The target is a bacterial ester cyclase.

Target sequence: MSTEENKALARRFRETMDEGHGAGMEEFVAPQVVMNFPGVPPLSRDQVKELVVAFYSAFPDLRQIFNDQIAEGEKVVSRVSFCGTHKGDFQGVPPTGKKVEFEAVLIDRFEDGKIVEHWSSLDMFGLMQQLGAIPAAE

Starting nanobody, numbered sequentially along the chain: QVQLQESGGGLVQPGGSLRLSCAASGSISSIKNVGWYRQAPGKQREPVAISLSEDGTLYAEPVKGRFTISRDNAQNKVYLQMNSLKPEDTAVYYCWLRLADDDGPSWGQGTQVTVSS

Backbone model:
Amino acid sequence: MSTEENKALARRFRETMDEGHGAGMEEFVAPQVVMNFPGVPPLSRDQVKELVVAFYSAFPDLRQIFNDQIAEGEKVVSRVSFCGTHKGDFQGVPPTGKKVEFEAVLIDRFEDGKIVEHWSSLDMFGLMQQLGAIPAAE
Amino acid sequence: QVQLQESGGGLVQPGGSLRLSCAASGSISSIKNVGWYRQAPGKQREPVAISLSEDGTLYAEPVKGRFTISRDNAQNKVYLQMNSLKPEDTAVYYCWLRLADDDGPSWGQGTQVTVSS
Repeated sequence: MSTEENKALARRFRETMDEGHGAGMEEFVAPQVVMNFPGVPPLSRDQVKELVVAFYSAFPDLRQIFNDQIAEGEKVVSRVSFCGTHKGDFQGVPPTGKKVEFEAVLIDRFEDGKIVEHWSSLDMFGLMQQLGAIPAAE
Repeated sequence: QVQLQESGGGLVQPGGSLRLSCAASGSISSIKNVGWYRQAPGKQREPVAISLSEDGTLYAEPVKGRFTISRDNAQNKVYLQMNSLKPEDTAVYYCWLRLADDDGPSWGQGTQVTVSS
């Protein structure tokens, strides 16, 4: 598939997650995908789906805004902003009602129109600082 | 008013371990969040490990898998177990907490951790 087709798939995947709160991941992500996040062992598709669903439960209006996309070969890099309102329990923090915006860099490797490998880094400390759960950096 | 006192810092060789303790005293109502920040020379104070009011914990990327935060609510203490220490972990380590009704965090005075051959 072309780099432009892969970029479109990456965008459609993120939009589908926003619309369905995690439903429909199987349309975009291969069942034997390797999902990599900083500091943890690789996660399976089902494990990541649970985390995604938990995110939308805590931030029901969460939306992903694409700031940049670059593709080469089988890989797409997306720089996105997540925007939402904290309305459910999140990692032990009761709902605060605060609006948040935090960035992520996402890398997807495609084979046959599906994500087979994924890397991402999310600004979790920045998110928790916006929620007032931890101090701002000084 | 809450007073925080860190202990357990010191000099350790690379690969070694230290356990930091933070004791909270004074007018302690309900502790919401606790954690550890550190400040290396010439750098900003940065988060290391955070224990949220429930089972949630957050670790800074350089310390994941090496450091473990824990808390003893009965004794108003929080701990940081630091394993596999590296020279880049050298810093003053500050304990902090936020009470349910406070506008901001309370900080300890810090304890020096030095990782050197």

Every structure and effect described here comes from computational prediction, not from measurement.

## Variant 1

The nanobody swaps L52V, S53F and Y59N, all in CDR2, make predicted binding weaker. Neither this variant nor the starting design can be placed on the target with confidence, so contacts cannot explain the difference. The starting design remains the incumbent, the best design so far.

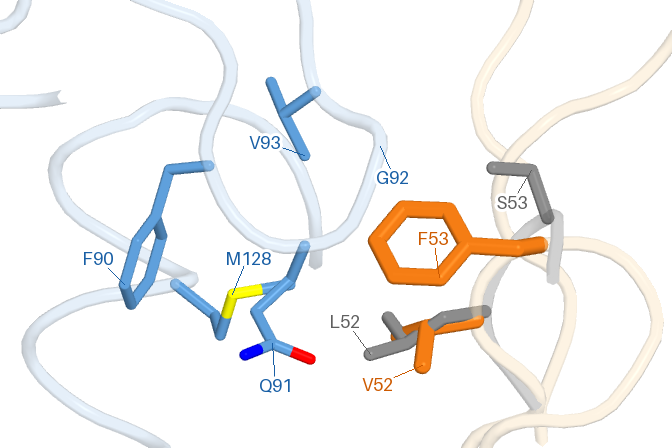
S53F and L52V near target F90, Q91, G92, V93 and M128, with the old binder laid onto the new pose, old side chains in gray, new ones in orange and target residues in blue. Dashes in these pictures mark polar contacts in a single prediction; the discussion ignores those that don't recur across predictions.

## Variant 2

G56N and L58M, both in CDR2, are predicted to boost binding. A defined pose emerges, in which N56 hydrogen-bonds to target loop residue Q91, including its backbone, and M58 packs against M124, F125 and M128 on a target helix. Asparagine supplies an amide that glycine lacks, while flexible, nonpolar methionine plausibly adapts to the hydrophobic helix face. Both swaps are carried forward in the new incumbent.

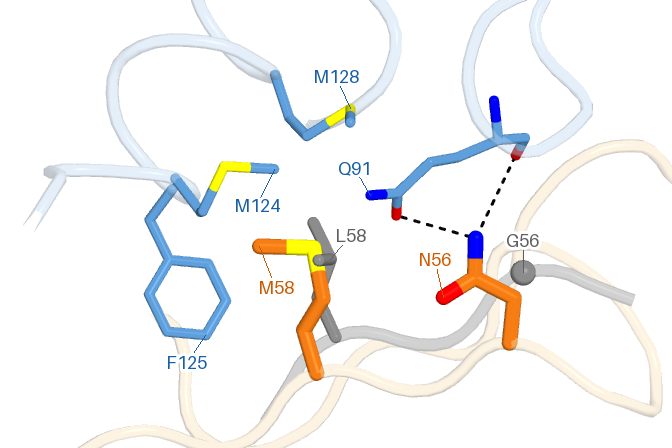
L58M and G56N with target Q91, M124, F125 and M128.

## Variant 3

With N33Y, L52F, N56Q and W96I, predicted binding is essentially unchanged. In CDR1, N33 only grazes target A133, whereas Y33 packs on target I134. F52 keeps the leucine's contact with target M128 and also reaches I134. In CDR3, I96 retains only P135 of the tryptophan's target partners, I134 and P135, and Q56 keeps only the backbone bond to Q91.

Elsewhere, binder P47, A60 and K64 gain contacts, while I50 loses target I134 and R98 loses its hydrogen bond to the target G132 backbone. Gains and losses appear to cancel, and the incumbent stays.

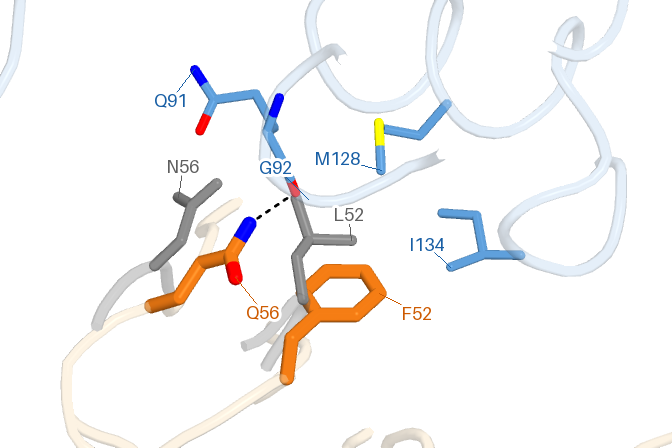
L52F and N56Q with target Q91, G92, M128 and I134.

## Variant 4

A variant carrying K32V, L52V and W96L scores far below the incumbent and has no reliable pose. K32 in CDR1 only brushes target P94, but L52 rests on target M128, and W96 on target I134 and P135. Shrinking both hydrophobic side chains may leave too little surface for packing. The swaps are discarded.

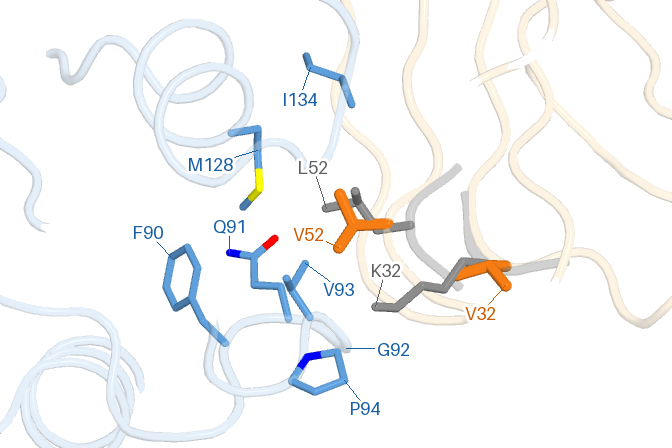
L52V and K32V, laid onto the incumbent's pose, with target F90, Q91, G92, V93, P94, M128 and I134.

## Variant 5

N33L and Y59K leave predicted binding about level. L33 turns a glancing contact with target A133 into nonpolar packing, and K59, like the tyrosine before it, hardly reaches target F125. Position 59 seems peripheral enough to accept a charge. With no net benefit, neither swap is kept.

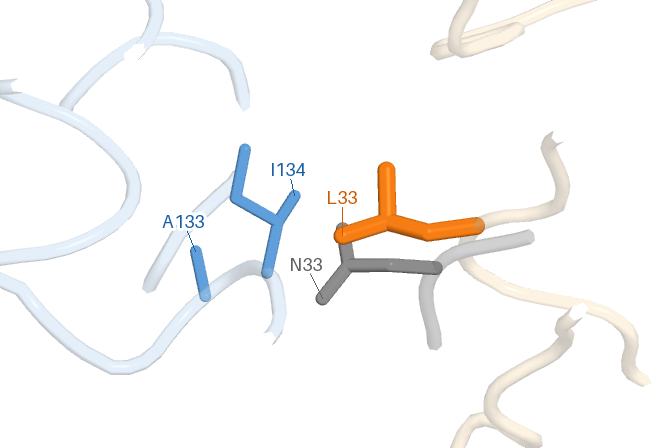
N33L with target A133 and I134.

## Variant 6

Predicted binding is weaker with K32P, N56R and Y59N, and the pose becomes uncertain. Binder K32 and Y59 have only marginal contacts to lose, whereas N56 hydrogen-bonds to target Q91. The long, charged arginine may be unable to reproduce that geometry, although proline could also distort CDR1. The incumbent is retained.

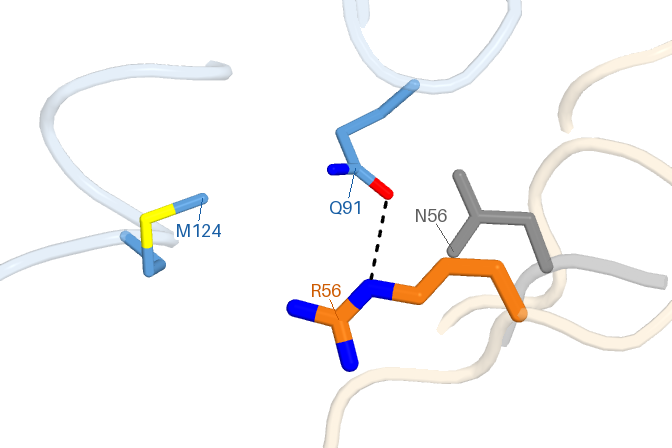
N56R with target Q91 and M124.

## Variant 7

I50V and Y59L, in CDR2, score about the same as the incumbent. Valine is one carbon smaller than isoleucine yet still packs on target F125 and I134, and L59 stays at the fringe of F125. Binder N56 keeps only its backbone hydrogen bond to target Q91. The smaller side chains appear tolerated, but they are not adopted here.

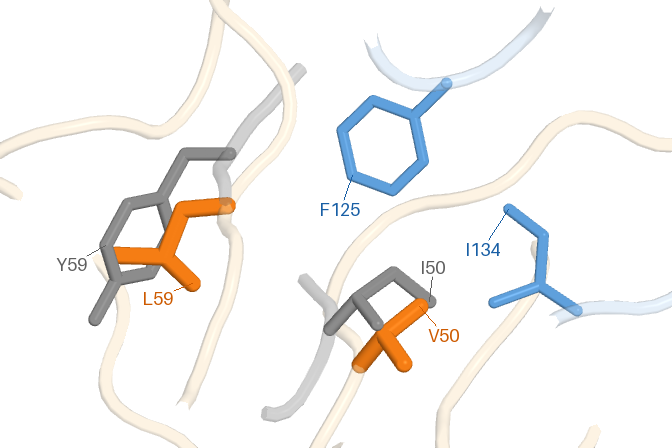
I50V and Y59L with target F125 and I134.

## Variant 8

Together, L52F and W96I are predicted to diminish binding sharply, and no dependable pose remains. They replace the residues that cover target M128, I134 and P135. The same swaps are tolerated in variant 3, so N33Y, N56Q or both appear to compensate there. One possibility is that Y33 supplies the packing on target I134 that is lost with the tryptophan. The pair is rejected.

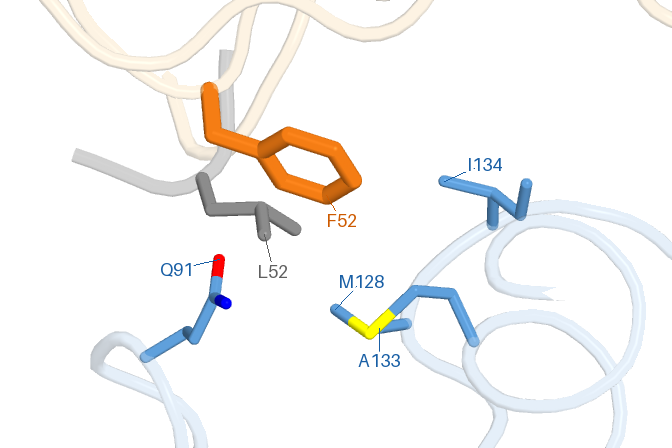
L52F with target Q91, M128, A133 and I134.

## Variant 9

M58N with R98Q makes predicted binding much weaker, and the model cannot settle on a pose. In the incumbent, M58 lies against target M124, F125 and M128, and R98 in CDR3 hydrogen-bonds to the target G132 backbone. A short, polar asparagine is probably a poor match for that nonpolar helix surface, though the loss of arginine may contribute. Neither swap goes forward.

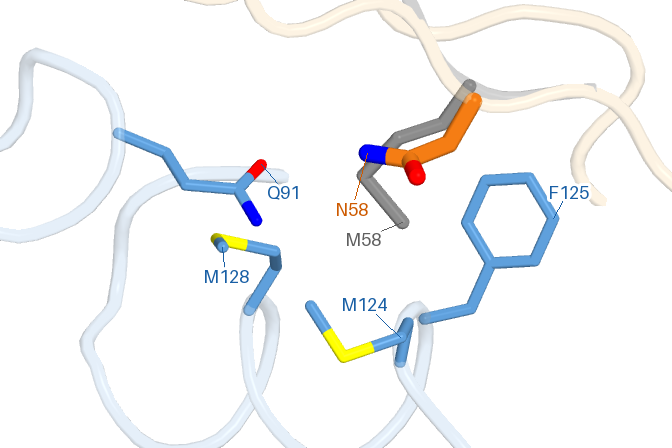
M58N, laid onto the incumbent's pose, with target Q91, M124, F125 and M128.

## Variant 10

The combination of K32Y, L52I, N56V and M58Q scores far below the incumbent, without a credible pose. Valine has no side-chain group to hydrogen-bond with target Q91, glutamine puts a polar amide where methionine meets the helix, and isoleucine reshapes the residue facing target M128. Any of these, or the tyrosine at a position near target P94, could be responsible. The set is dropped.

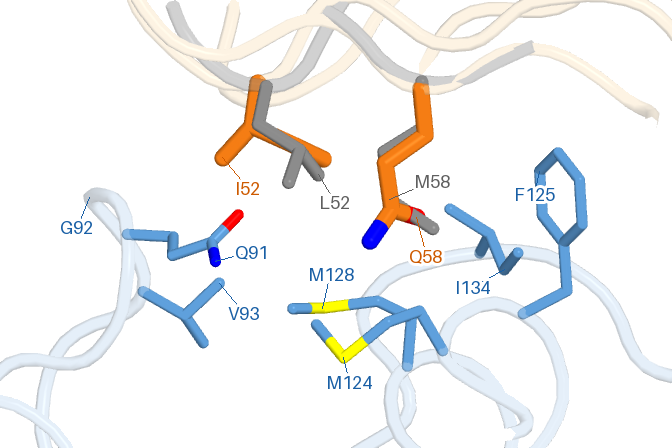
M58Q and L52I, laid onto the incumbent's pose, with target Q91, G92, V93, M124, F125, M128 and I134.

## Variant 11

M58L and R98L have little net effect on predicted binding. Leucine, the starting residue at 58, packs on target M124 and F125 but misses M128. L98 gives up the hydrogen bond to target G132 and only skims G132 and A133, while binder N33 gains a bond to the A133 backbone.

Neither methionine nor arginine is therefore indispensable, which hints that G56N matters more than L58M in variant 2. The incumbent is unchanged.

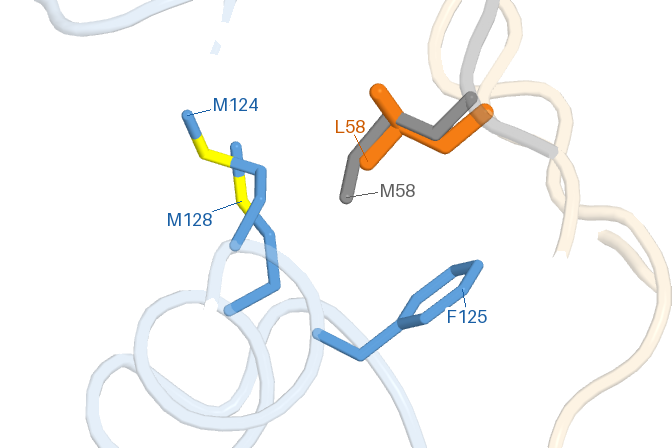
M58L with target M124, F125 and M128.

## Variant 12

Predicted binding is much weaker after the CDR2 swaps S53F, E54A, N56V and M58I, and the pose is unresolved. Binder S53 and E54 have no persistent target contacts in the incumbent. Likelier causes are the loss of the amide facing target Q91 and an isoleucine whose branch near the backbone may fit the helix poorly. None of the swaps is retained.

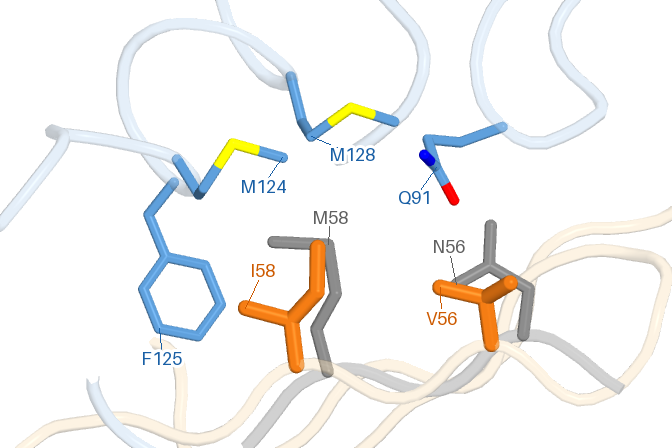
M58I and N56V with target Q91, M124, F125 and M128.

## Variant 13

L52W and Y59R are predicted to diminish binding greatly, leaving no trustworthy pose. Y59 is at the edge of target F125, and another positive residue, lysine, is accepted there in variant 5. Suspicion thus falls more on the tryptophan, which may be too bulky for the space leucine occupies beside target M128. The incumbent stands.

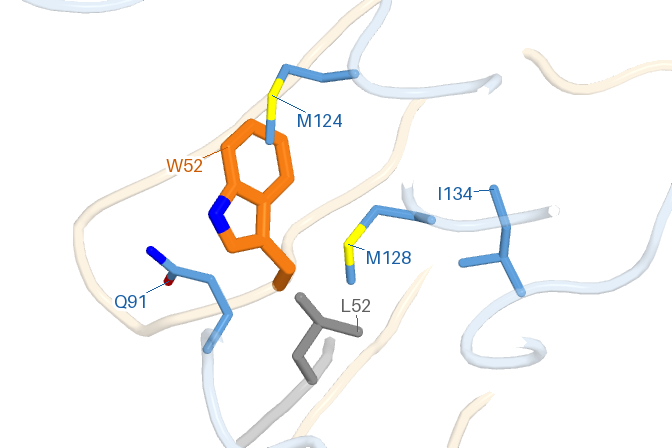
L52W with target Q91, M124, M128 and I134.

## Variant 14

With K32S, N56M, Y59M and R98L, the design scores below the incumbent and its placement is uncertain. R98L is tolerated in variant 11, and binder K32 and Y59 make only slight contacts. That points tentatively to N56M, since methionine cannot replace the amide's hydrogen bonds to target Q91. The variant is set aside.

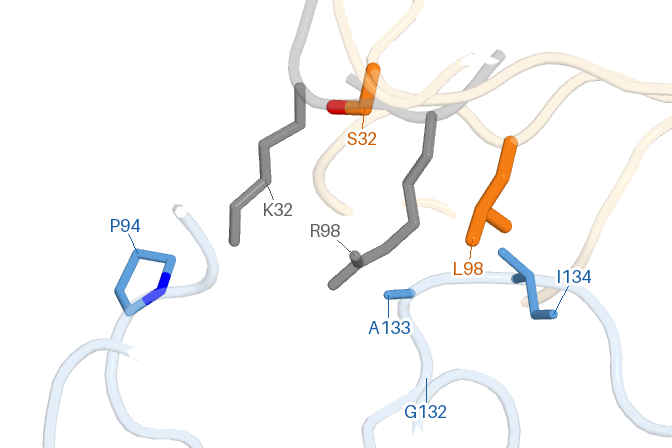
R98L and K32S with target P94, G132, A133 and I134.

## Variant 15

K32A, M58I, W96F and R98S give weaker predicted binding and no well-defined pose. Phenylalanine offers less ring surface than tryptophan for target I134 and P135, serine is probably too short to reach the G132 backbone, and isoleucine again replaces the methionine on the helix. These effects cannot be separated, and the swaps are not kept.

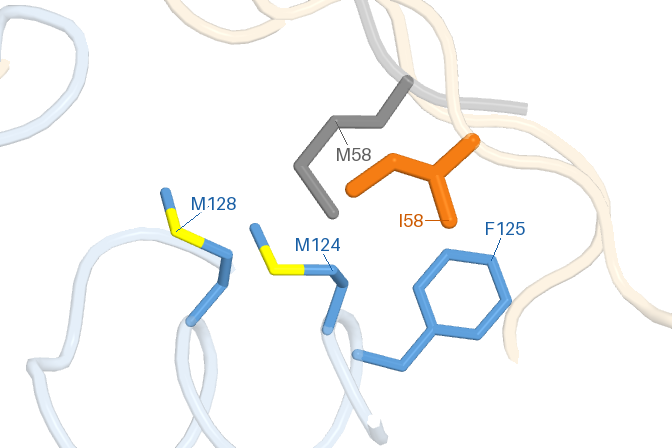
M58I with target M124, F125 and M128.

## Variant 16

Predicted binding is far weaker with N33E, L52Y, N56Q and M58W, and the nanobody can no longer be positioned reliably. Binder L52 and M58 both touch target M128, so two large rings there may crowd each other. Glutamate also brings a charge near nonpolar target A133. N56Q, tolerated in variant 3, is a less likely cause. The incumbent stays.

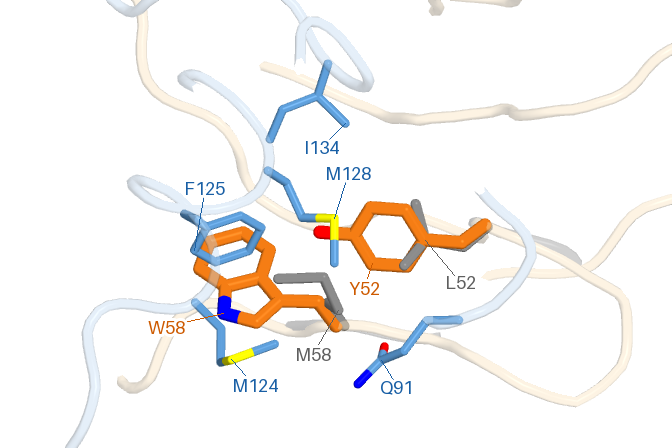
L52Y and M58W, laid onto the incumbent's pose, with target Q91, M124, F125, M128 and I134.

## Variant 17

K32F, N33S, S53P and G104D are predicted to boost binding greatly. Where lysine only brushes target P94, F32 packs on target V93, P94 and A133, a nonpolar patch spanning two loops that should suit an aromatic ring. S33 turns a marginal contact into a hydrogen bond with the A133 backbone. P53 gains packing on target G92 and may stiffen CDR2, while D104 in CDR3, like the glycine, makes no lasting contact.

Binder L52 also gains target V93. These additions apparently outweigh the loss of binder Q44's contacts with target E138 and of one N56 bond to Q91, though no swap can be credited alone. All four enter the new incumbent.

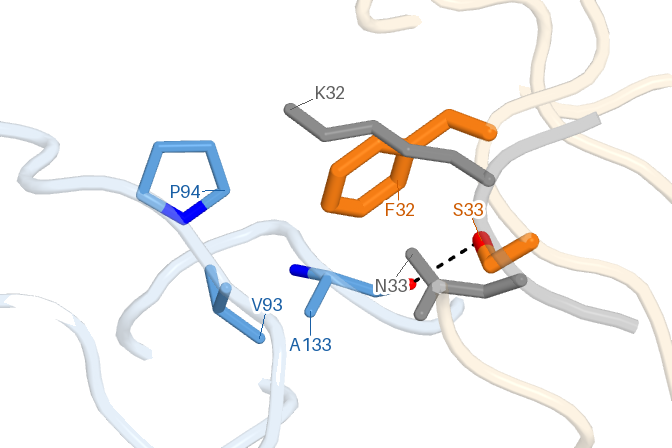
K32F and N33S with target V93, P94 and A133.

## Variant 18

Adding V34A, I50V and P105A makes predicted binding stronger. Position 34 in CDR1 has no stable target contact before or after, V50 keeps target F125 and I134, and A105 in CDR3 keeps target P135. Binder framework residue Y37 shifts its packing from P135 to I134, and L52 loses target V93. These contacts do not clearly explain the gain, although smaller side chains might let the surfaces settle together. All three swaps are kept.

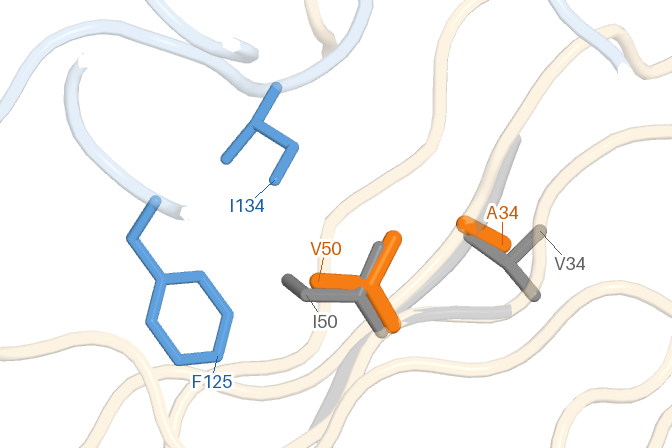
I50V and V34A with target F125 and I134.

## The final design

Variant 18 is the best design overall, carrying K32F, N33S, V34A, I50V, S53P, G56N, L58M, G104D and P105A. It scores far above the starting design, and its predicted interface is moderately confident.

Final sequence: QVQLQESGGGLVQPGGSLRLSCAASGSISSIFSAGWYRQAPGKQREPVAVSLPEDNTMYAEPVKGRFTISRDNAQNKVYLQMNSLKPEDTAVYYCWLRLADDDDASWGQGTQVTVSS

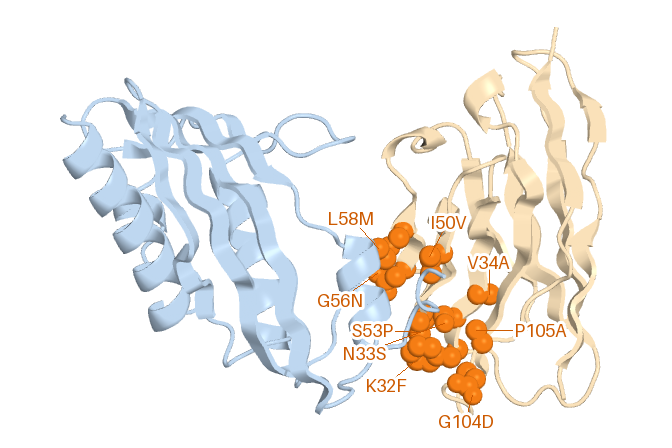
The final complex, with the target in pale blue, the binder in pale orange and side chains that differ from the start as orange spheres.

## What the predictions favor

The predictions favor nonpolar cover for target helix residues M124, F125 and M128 and loop residues I134 and P135. Methionine or leucine suits binder position 58, leucine suits 52, and valine or isoleucine suits 50. W96 covers I134 and P135, supported by A105 and framework residues Y37, P47 and W107. Nearby, the favored combination places F32 on target V93, P94 and A133, and P53 on target G92.

Polar contacts go largely to the target backbone: binder N56 to Q91, S33 to A133, R98 to G132 and Y37 to P135, with Y37 also bonding to Q129. Every well-placed design has an amide side chain at 56, whereas R98 can be replaced and position 59 accepts several chemistries. Binder E54 sits near the like-charged target D89, but no variant shows that removing this charge helps.

The predictions argue against losing the amide at 56, placing polar residues, isoleucine or tryptophan at 58, reshaping L52, or shrinking W96 without compensating packing. Each of these changes is tested only alongside other swaps, so the cautions are inferences from recurring patterns.